An aspartate on a loop of Zymomonas mobilis gluconolactonase stands out at this binding site, surrounded by hydrogen bonds from CDR2 of the starting nanobody. All the structures described here are computed models, and every binding outcome is a prediction drawn from them rather than a measurement.

Target sequence: NGSTIGKITKFSPRLDAILDVSTPIEVIASDIQWSEGPVWVKNGNFLLFSDPPANIMRKWTPDAGVSIFLKPSGHAEPIPAGQFREPGSNGMKVGPDGKIWVADSGTRAIMKVDPVTRQRSVVVDNYKGKRFNSPNDLFFSKSGAVYFTDPPYGLTNLDESDIKEMNYNGVFRLSPDGRLDLIEAGLSRPNGLALSPDETKLYVSNSDRASPNIWVYSLDSNGLPTSRTLLRNFRKEYFDQGLAGLPDGMNIDKQGNLFASAPGGIYIFAPDGECLGLISGNPGQPLSNCCFGEKGQTLFISASHNVVRVRTKTFG

Starting nanobody: QVQLQESGGGLVQPGSSLRLSCAASGFTFSSYWMHWVRQAPGKGPEWVSSISYSGSSTNYATSVKGRFSISRDNPSKTLYLQMNSLRPEDSAVYYCARESGYDWFESGSYTFDYRGQGTQVTVSS

Here is the predicted structure of the unmutated complex.
């Protein structure tokens, strides 16, 4: 595929260690209804990504291009009338078991998918007897714990959904032994998240235009938050500059540089919080999430109707 | 100047077919998802159908699925809507629209930066 989009903007010379601003943002998939939640499956060398409004999980390889991996990816058809805005899967990660773990907005669960048989099973679908809203994204610790977010985006009427059982939109931690902790209940729209490589920090985006923030939580030795600080507020970018998107998906490289979706594209933050650069789509084109893949030096980005890739000097 | 010009509407009987066309100019047509939107008197706009850059992906409102077919011809910069088995409730002004975005976080609806003047479709016995 020869077409490219967007541009890369350097804010600090420290970006030069991460990527070259002249590197093309290469289109690898087109004609996607809405791309989200990319994940690289190392065992088999392919990309998966979600198309939540289409209720499809799609697969990409260089040789075959895009194909359907799973349909439905989320809620079983037929979809109950009036209950779901987004019936499909969203964020995905390869778990410690080698299966694809899925923040499944339509099924209202964390699900897992066997990459060979494509069989789906429930990991967890409730907290203290109440169903999740519509999980959106997830991130594993090295020990196999999974952090995930539970905003209402899959549900018709969002917070006012007739089927919503929780009066909050949570961030959760599921330990390897099955203990489920509600670690944050106060965010209006928790969305993307990532752990620093030393796992002392948890980054969480809030996709609310009134509070378009990326938060940094300090974690104790049990992986639980002890405090939080604001990494960045994006009100100026959203309201004053009219840039597409809200704080959304994110990922992290081995050096601890955060690659985070927000109005304008994927922002790159150093571990000390300095903003180093920005990967942008075309005007009006949001970049919603990203993952590292191939040999760790390719950043795959969900870019609305496209999936794109950028070569990096850093390793994910 | 972005311009979209719809044509092909008319007065027809229930069960009839019509084919709407939309001539596009002033922009790179093949770089945009395109949509049909309709508006009946006294009602808000209703999204009808969408089509991807190449035409390989299409979507339809449940009220028209199976009866309407969207297509495009990128060399001639033309969008089409084939409407079969027309019903009185399909009566509306039909607009072609250029997608500017998708408000995933709030309304869950497509946004459009340009639309044409519209073409009237009236289905009456």
């Amino acid at each position: 595929n020869g077409s490219t989009i967007g541009k890369i903007t350097k804010f600090s010379p420290r970006l030069d260690a991460i990527l070259d601003v002249s590197t093309p943002i290469e289109v690898i998939a087109s004609d996607i209804q809405w791309s989200e939640g990319p994940v690289w499956v190392k065992n088999g060398n392919f990309l998966l990504f979600s198309d939540p409004p289409a209720n499809i999980m799609r697969k990409w390889t260089p040789d075959a291009g895009v194909s359907i991996f799973l349909k439905p990816s989320g809620h079983a058809e037929p979809i109950p009338a009036g209950q779901f805005r987004e019936p499909g899967s969203n964020g995905m990660k390869v778990g410690p078991d080698g299966k694809i773990w899925v923040a499944d907005s339509g099924t209202r669960a964390i699900m897992k998918v066997d990459p060979v048989t494509r069989q789906r099973s429930v990991v967890v679908d409730n907290y203290k007897g109440k169903r999740f809203n519509s999980p959106n994204d997830l991130f594993f610790s090295k020990s196999g714990a999974v952090y995930f977010t539970d905003p209402p985006y899959g549900l018709t009427n969002l917070d006012e959904s007739d089927i919503k059982e929780m009066n909050y939109n949570g961030v959760f931690r599921l330990s390897p032994d099955g203990r489920l902790d509600l670690i944050e209940a106060g965010l209006s729209r928790p969305n993307g998240l990532a752990l620093s490589p030393d796992e002392t920090k948890l980054y969480v985006s809030n996709s609310d235009r009134a509070s378009p923030n990326i938060w940094v939580y300090s974690l104790d030795s049990n992986g639980l938050p002890t405090s939080r600080t604001l990494l960045r507020n994006f009100r100026k970018e959203y309201f004053d500059q009219g840039l597409a998107g809200l704080p959304d998906g994110m990922n992290i490289d081995k050096q601890g540089n955060l690659f985070a979706s927000a109005p304008g594209g994927i922002y790159i933050f150093a571990p000390d919080g300095e903003c180093l650069g920005l990967i942008s789509g075309n005007p009006g084109q949001p970049l919603s999430n990203c993952c590292f893949g191939e040999k760790g030096q390719t950043l795959f980005i969900s870019a609305s109707h496209n999936v794109v890739r950028v070569r990096t000097k850093t390793f994910g | 100047q972005v311009q979209l010009q719809e044509s092909g509407g008319g007065l027809v009987q229930p069960g009839s077919s019509l084919r709407l066309s939309c001539a596009a100019s002033g922009f790179t047509f093949s770089s945009y998802w395109m949509h049909w939107v309709r508006q009946a008197p006294g009602k808000g706009p209703e999204w009808v159908s969408s089509i991807s850059y190449s035409g390989s992906s299409t979507n339809y409102a449940t009220s028209v699925k199976g009866r309407f077919s969207i297509s495009r011809d990128n060399p001639s910069k033309t969008l089409y809507l084939q409407m079969n088995s027309l019903r009185p409730e399909d009566s509306a002004v039909y607009y072609c629209a250029r997608e500017s975005g998708y408000d995933w976080f709030e309304s869950g609806s497509y946004t459009f930066d340009y639309r044409g003047q519209g073409t009237q479709v009236t289905v009456s016995s």

Numbering runs sequentially along each chain, not by an antibody scheme, making that aspartate target D31. Each design is built on the best binder so far, called the template, and compared with it.

The first design is S54R+S57K, in CDR2. Binder S54 hydrogen-bonds to target D31 through both side chain and backbone, while S57 only grazes it. Set against the template, the variant is predicted to be a weaker binder. R54 forms a salt bridge with D31, but K57 lies near the like charge of target R58, and binder W33 and Y53 lose hydrogen bonds. The salt bridge probably cannot repay those costs.

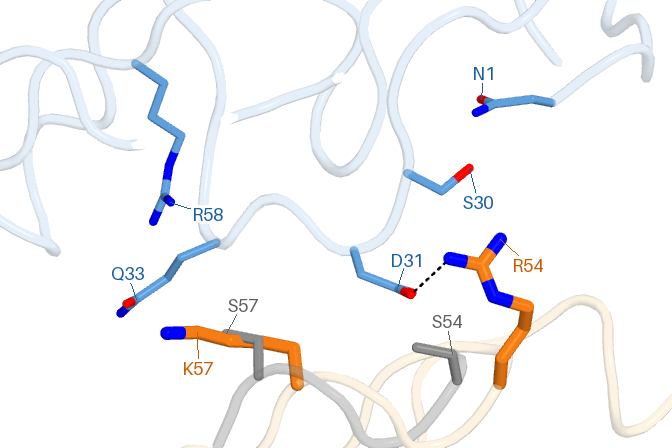
S54R+S57K beside target D31 and R58, with old side chains gray, new ones orange and target residues blue. Dashes in these pictures mark polar contacts in a single prediction; only those that persist from model to model count as bonds in the text.

W33S+S54H+S56R replaces serines that hydrogen-bond to target D31, along with the CDR1 tryptophan that lies against target D31, I32, Q33 and H305. This binder is predicted to underperform the template by far. It has no reliable placement, plausibly because a broad ring and compact hydrogen-bond donors disappear together.

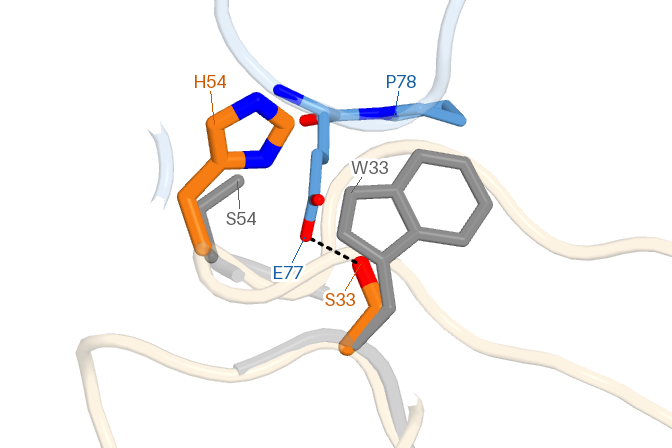
W33S+S54H near target E77 and P78, with the old binder overlaid on the new pose.

In S57T+W104R+S107E, the CDR3 tryptophan being replaced contacts target R85, E86 and Y153, while the serines brush target D31 and R85, respectively. Predicted affinity increases slightly, and this becomes the template. R104 rests on target W34 and forms salt bridges with target E36 and E86, suggesting that a long cation suits this acidic patch. T57 hydrogen-bonds to the target D31 backbone and E107 pairs with target R209, though binder N59 loses its hydrogen bond to target Q33. Any of the substitutions could supply the gain.

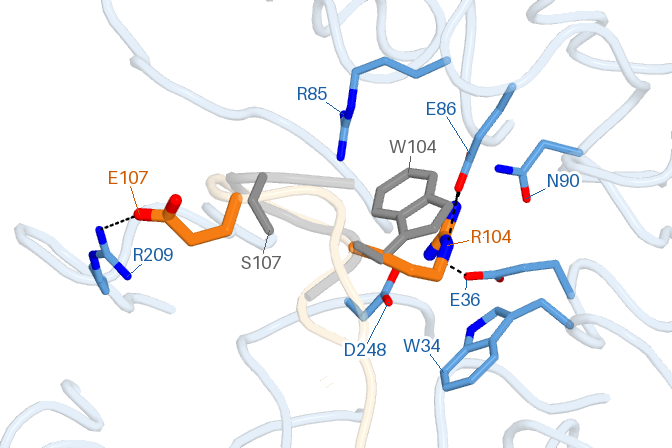
W104R+S107E among target W34, E36, E86 and R209.

G55H+F105D changes a glycine at the fringe of target D31 and a CDR3 phenylalanine nestled among target Y153, S207, G245, L246 and D248. With these substitutions, computed affinity falls steeply, and the model finds no convincing arrangement. An aspartate would remove the ring's packing and bring negative charge toward target D248, a likely penalty, although H55 may contribute.

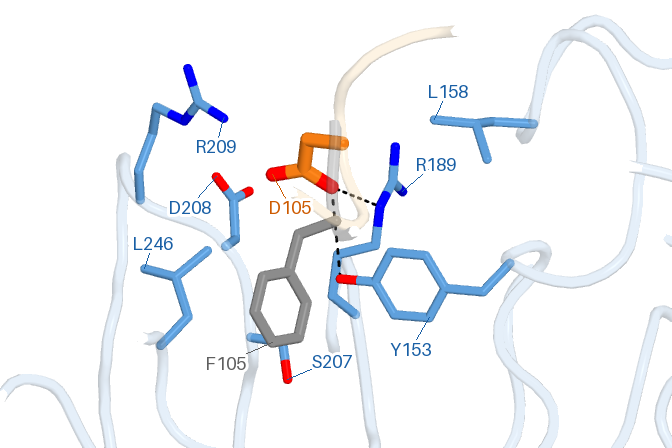
F105D with target Y153, S207, D208 and L246.

S31N+T57S+E107S+S109D alters serines with no lasting target contact and reverses the substitutions that bond to the target D31 backbone and R209. Modeled association is favored over the template, and the design is carried forward. Both of those bonds vanish, and N31 and D109 make no persistent contact, but binder R104 adds a salt bridge to target D248. That may explain the gain, though which substitution brings it about is unclear.

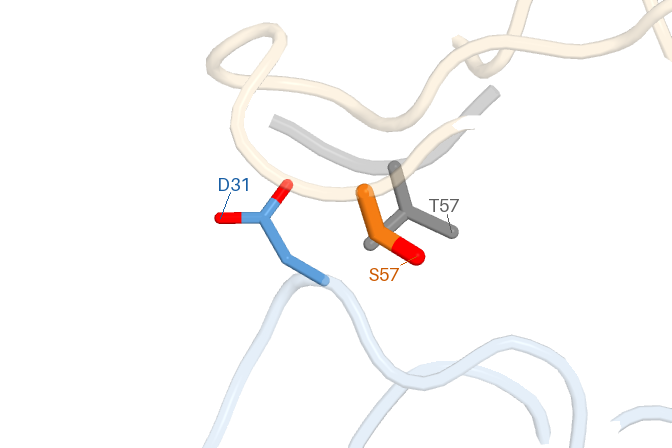
T57S beside target D31.

W33Q+R104Y+S107D exchanges the tryptophan over target I32 and H305, the arginine paired with target E36, E86 and D248, and a serine skimming target R85. The variant is expected to be a far weaker binder than the template. Its position is too uncertain to assign contacts. Losing aromatic packing and charge pairing at once probably leaves too little to hold it.

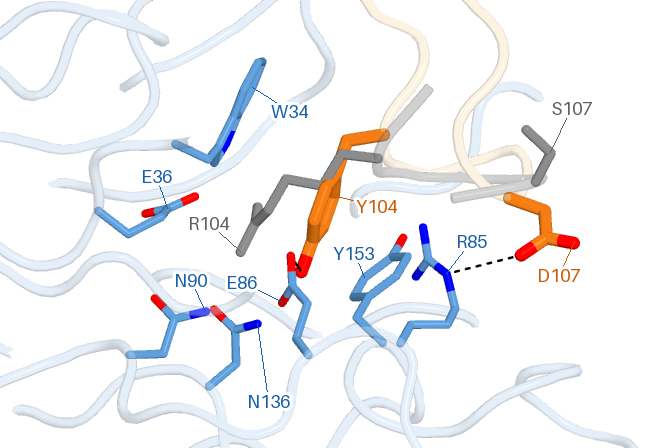
R104Y+S107D with target W34, E36, R85 and E86.

W33I+G55R+E99A+R104N changes the same tryptophan and arginine, the glycine beside target D31, and a glutamate hydrogen-bonded to target H305. The binder greatly underperforms the template in the prediction and sits differently on the target. A99 reaches H305 through its backbone, but I33 and R55 find no stable partner, and N104 merely brushes target R85, Y153 and L158. A short, neutral asparagine seems a poor substitute for arginine among acids.

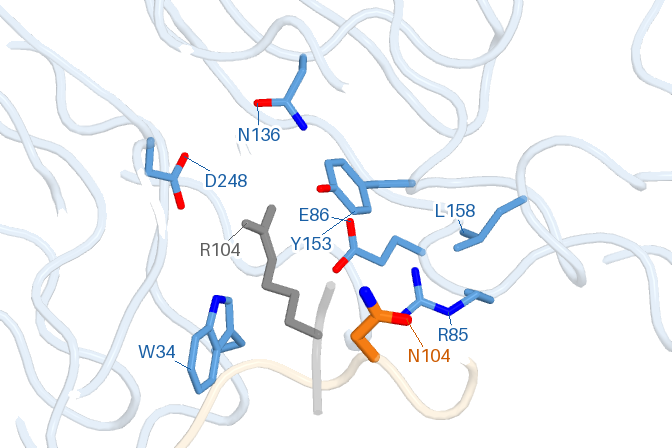
R104N with target R85, E86, Y153, L158 and D248.

N31S+S57T+F105Y+T111Y involves the serine grazing target D31, the phenylalanine against target Y153 and L246, and residues without sustained contacts. Predicted affinity edges upward, making this the template. Y105 keeps the ring packing and hydrogen-bonds to target D248, while T57 regains its bond to the D31 backbone. S31 and Y111 stay unengaged. Binder E106 now approaches target D208, and their repulsion may offset part of the benefit.

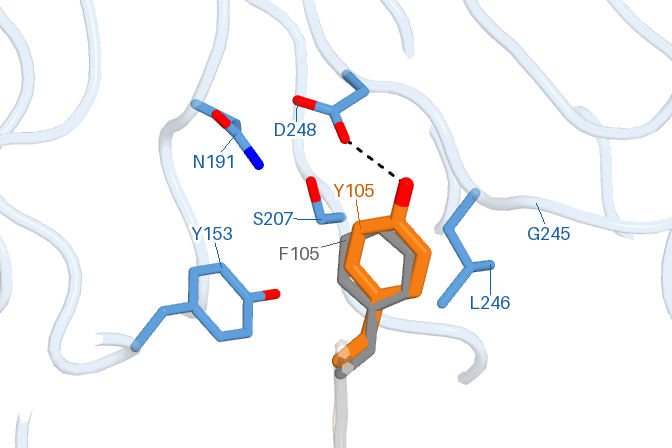
F105Y among target Y153, S207, G245, L246 and D248.

N59H+Y102L+G108N replaces a CDR3 tyrosine resting on target W34, plus an asparagine and a glycine that lightly touch target Q33 and R85, respectively. So modified, the binder drops sharply in computed affinity. No dependable complex emerges. Leucine may fit W34 less well than a flat ring does, or the loop may need glycine's flexibility.

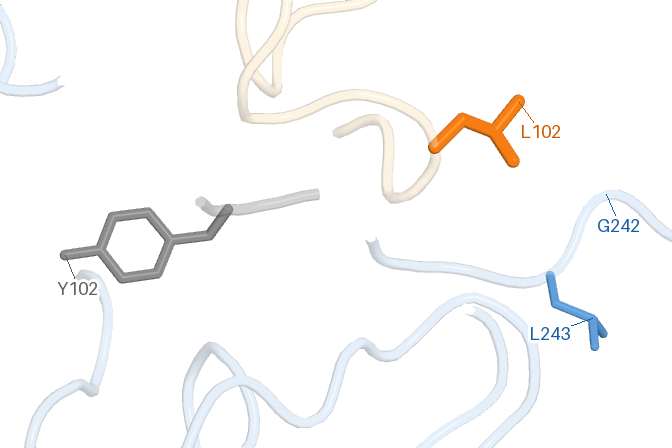
Y102L near target G242 and L243, with the old binder superimposed on the new pose.

In S31N+S50V+Y105F+D109S, only the tyrosine starts with a consistent target contact, including its hydrogen bond to target D248. Predicted association is favored over the template, which this design replaces. F105 retains the packing without that bond, and V50 just reaches target Q33. Binder N59 and Y110 gain hydrogen bonds to Q33, N59 also bonds to the target P53 backbone, and binder E106 no longer crowds target D208. The benefit may therefore be largely indirect.

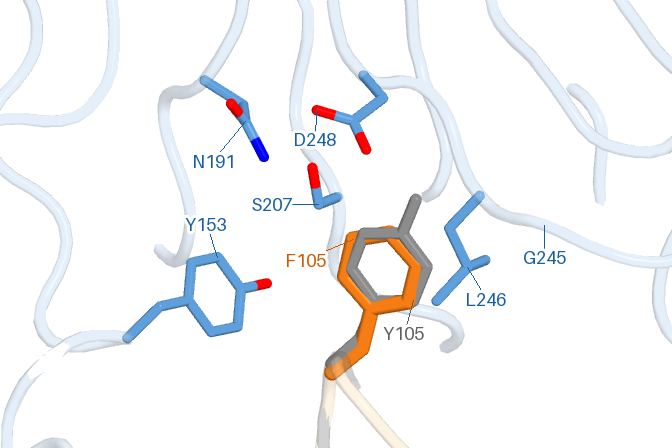
Y105F with target Y153, L246 and D248.

T57S+T62Y+F105Y changes a threonine hydrogen-bonded to target D31 and R58, a framework threonine against target A81, and the ring beside target D248. The variant is modeled as a slightly weaker binder than the template. Y105 bonds to D248 again, but S57 loses R58, and Y62 only skims target I79. Binder R104 also loses its packing against target E36, and binder E106 nears target D208. These small costs apparently outweigh the added bond.

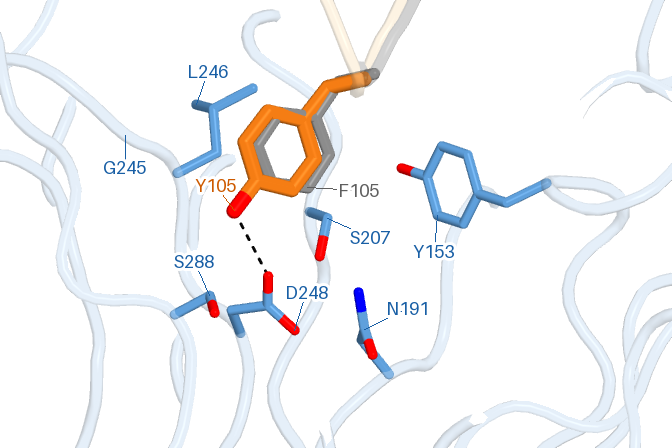
F105Y with target Y153, D248 and S288.

T57S+F105Y+E106D revisits the threonine bonded to target D31 and R58 and the ring beside target D248, and shortens a glutamate lying against target R209. This binder is predicted to underperform the template. Y105 hydrogen-bonds to D248, and binder D106 and D103 both form salt bridges with R209. Apart from the lost bond to R58, the contacts do not explain the decline.

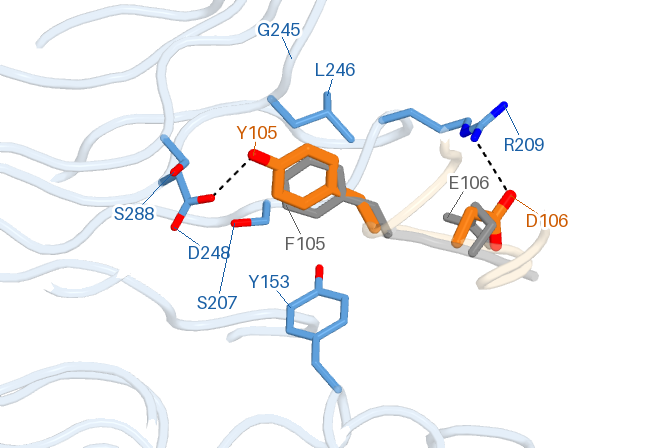
F105Y+E106D with target Y153, R209 and D248.

W33N+Y102W+R104I+E106I replaces the tryptophan over target H305, the tyrosine touching target W34 and E86, the arginine in the acidic patch, and the glutamate against target R209. Expected affinity decreases greatly, and the binder's location becomes uncertain. Isoleucine cannot reproduce arginine's salt bridges, but too many contacts change to single out a cause.

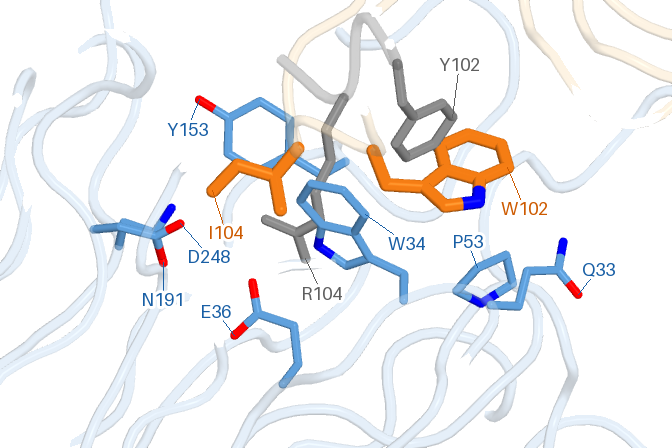
Y102W+R104I with target W34, E36 and D248.

W33Y+Y102K changes the ring spanning target D31, I32, Q33 and H305 and the ring on target W34. With this pair, modeled affinity falls a long way, leaving no trustworthy binding geometry. Tyrosine may be too small to stand in for tryptophan, lysine may fail to replace the aromatic packing, or both.

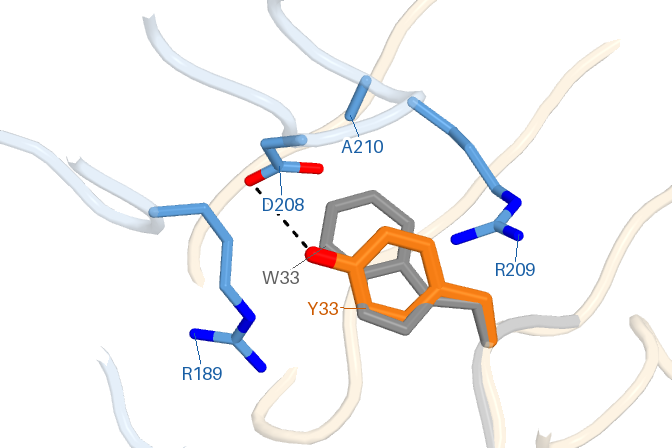
W33Y near target R189, D208 and R209, with the old binder laid over the new pose.

V50I+Y53R+G101A+F105Y alters a valine just reaching target Q33, a tyrosine against target D31 and H305, a glycine with no regular partner, and the ring beside target D248. Computed association is favored over the template, and the substitutions are kept. I50 now packs against Q33, R53 keeps the backbone hydrogen bond to D31 without the former ring packing, and Y105 bonds to D248. Binder E106 again nears target D208, and binder R104 loses packing on target E36. The larger isoleucine plausibly helps by filling space, though its effect is not isolated.

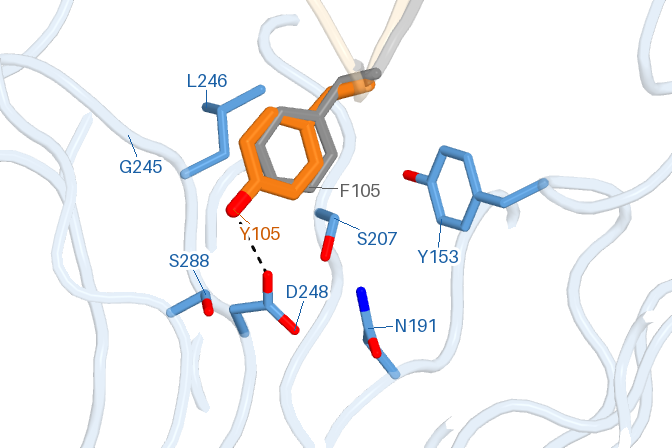
F105Y surrounded by target Y153, S207, G245, L246 and D248.

This design is the best overall, with a confidently modeled interface and far stronger predicted binding than the start. It carries S31N+S50I+Y53R+S57T+G101A+W104R+F105Y+T111Y.

Final nanobody: QVQLQESGGGLVQPGSSLRLSCAASGFTFSNYWMHWVRQAPGKGPEWVSIISRSGSTTNYATSVKGRFSISRDNPSKTLYLQMNSLRPEDSAVYYCARESAYDRYESGSYYFDYRGQGTQVTVSS

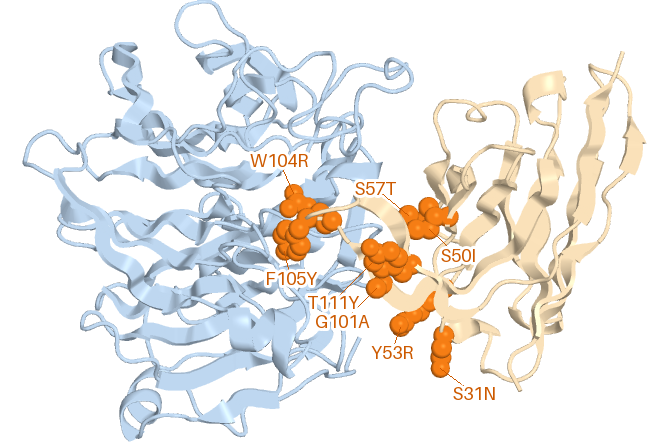
The final complex, with the target pale blue, the binder pale orange and side chains that differ from the start as orange spheres.

The predictions favor a binder that combines aromatic packing with a well-placed positive charge, although every substitution is judged here in company with others. They favor tryptophan at binder position 33 against target I32 and H305, tyrosine at 102 on target W34, and arginine at 104 among target E36, E86 and D248. Binder position 105 calls for a ring against target Y153 and L246, with neither phenylalanine nor tyrosine consistently ahead.

Around target D31, the models favor small hydroxyl side chains at binder positions 52, 54 and 57. Beside target Q33, they favor a branched hydrophobic residue at binder position 50, supported by hydrogen bonds from N59 and Y110. They disfavor designs that crowd binder positions 54 to 57 with long cations, put an acid at 105, or give up W33, Y102 or R104, and extra salt bridges to target D31 or R209 are no guarantee of better predicted binding.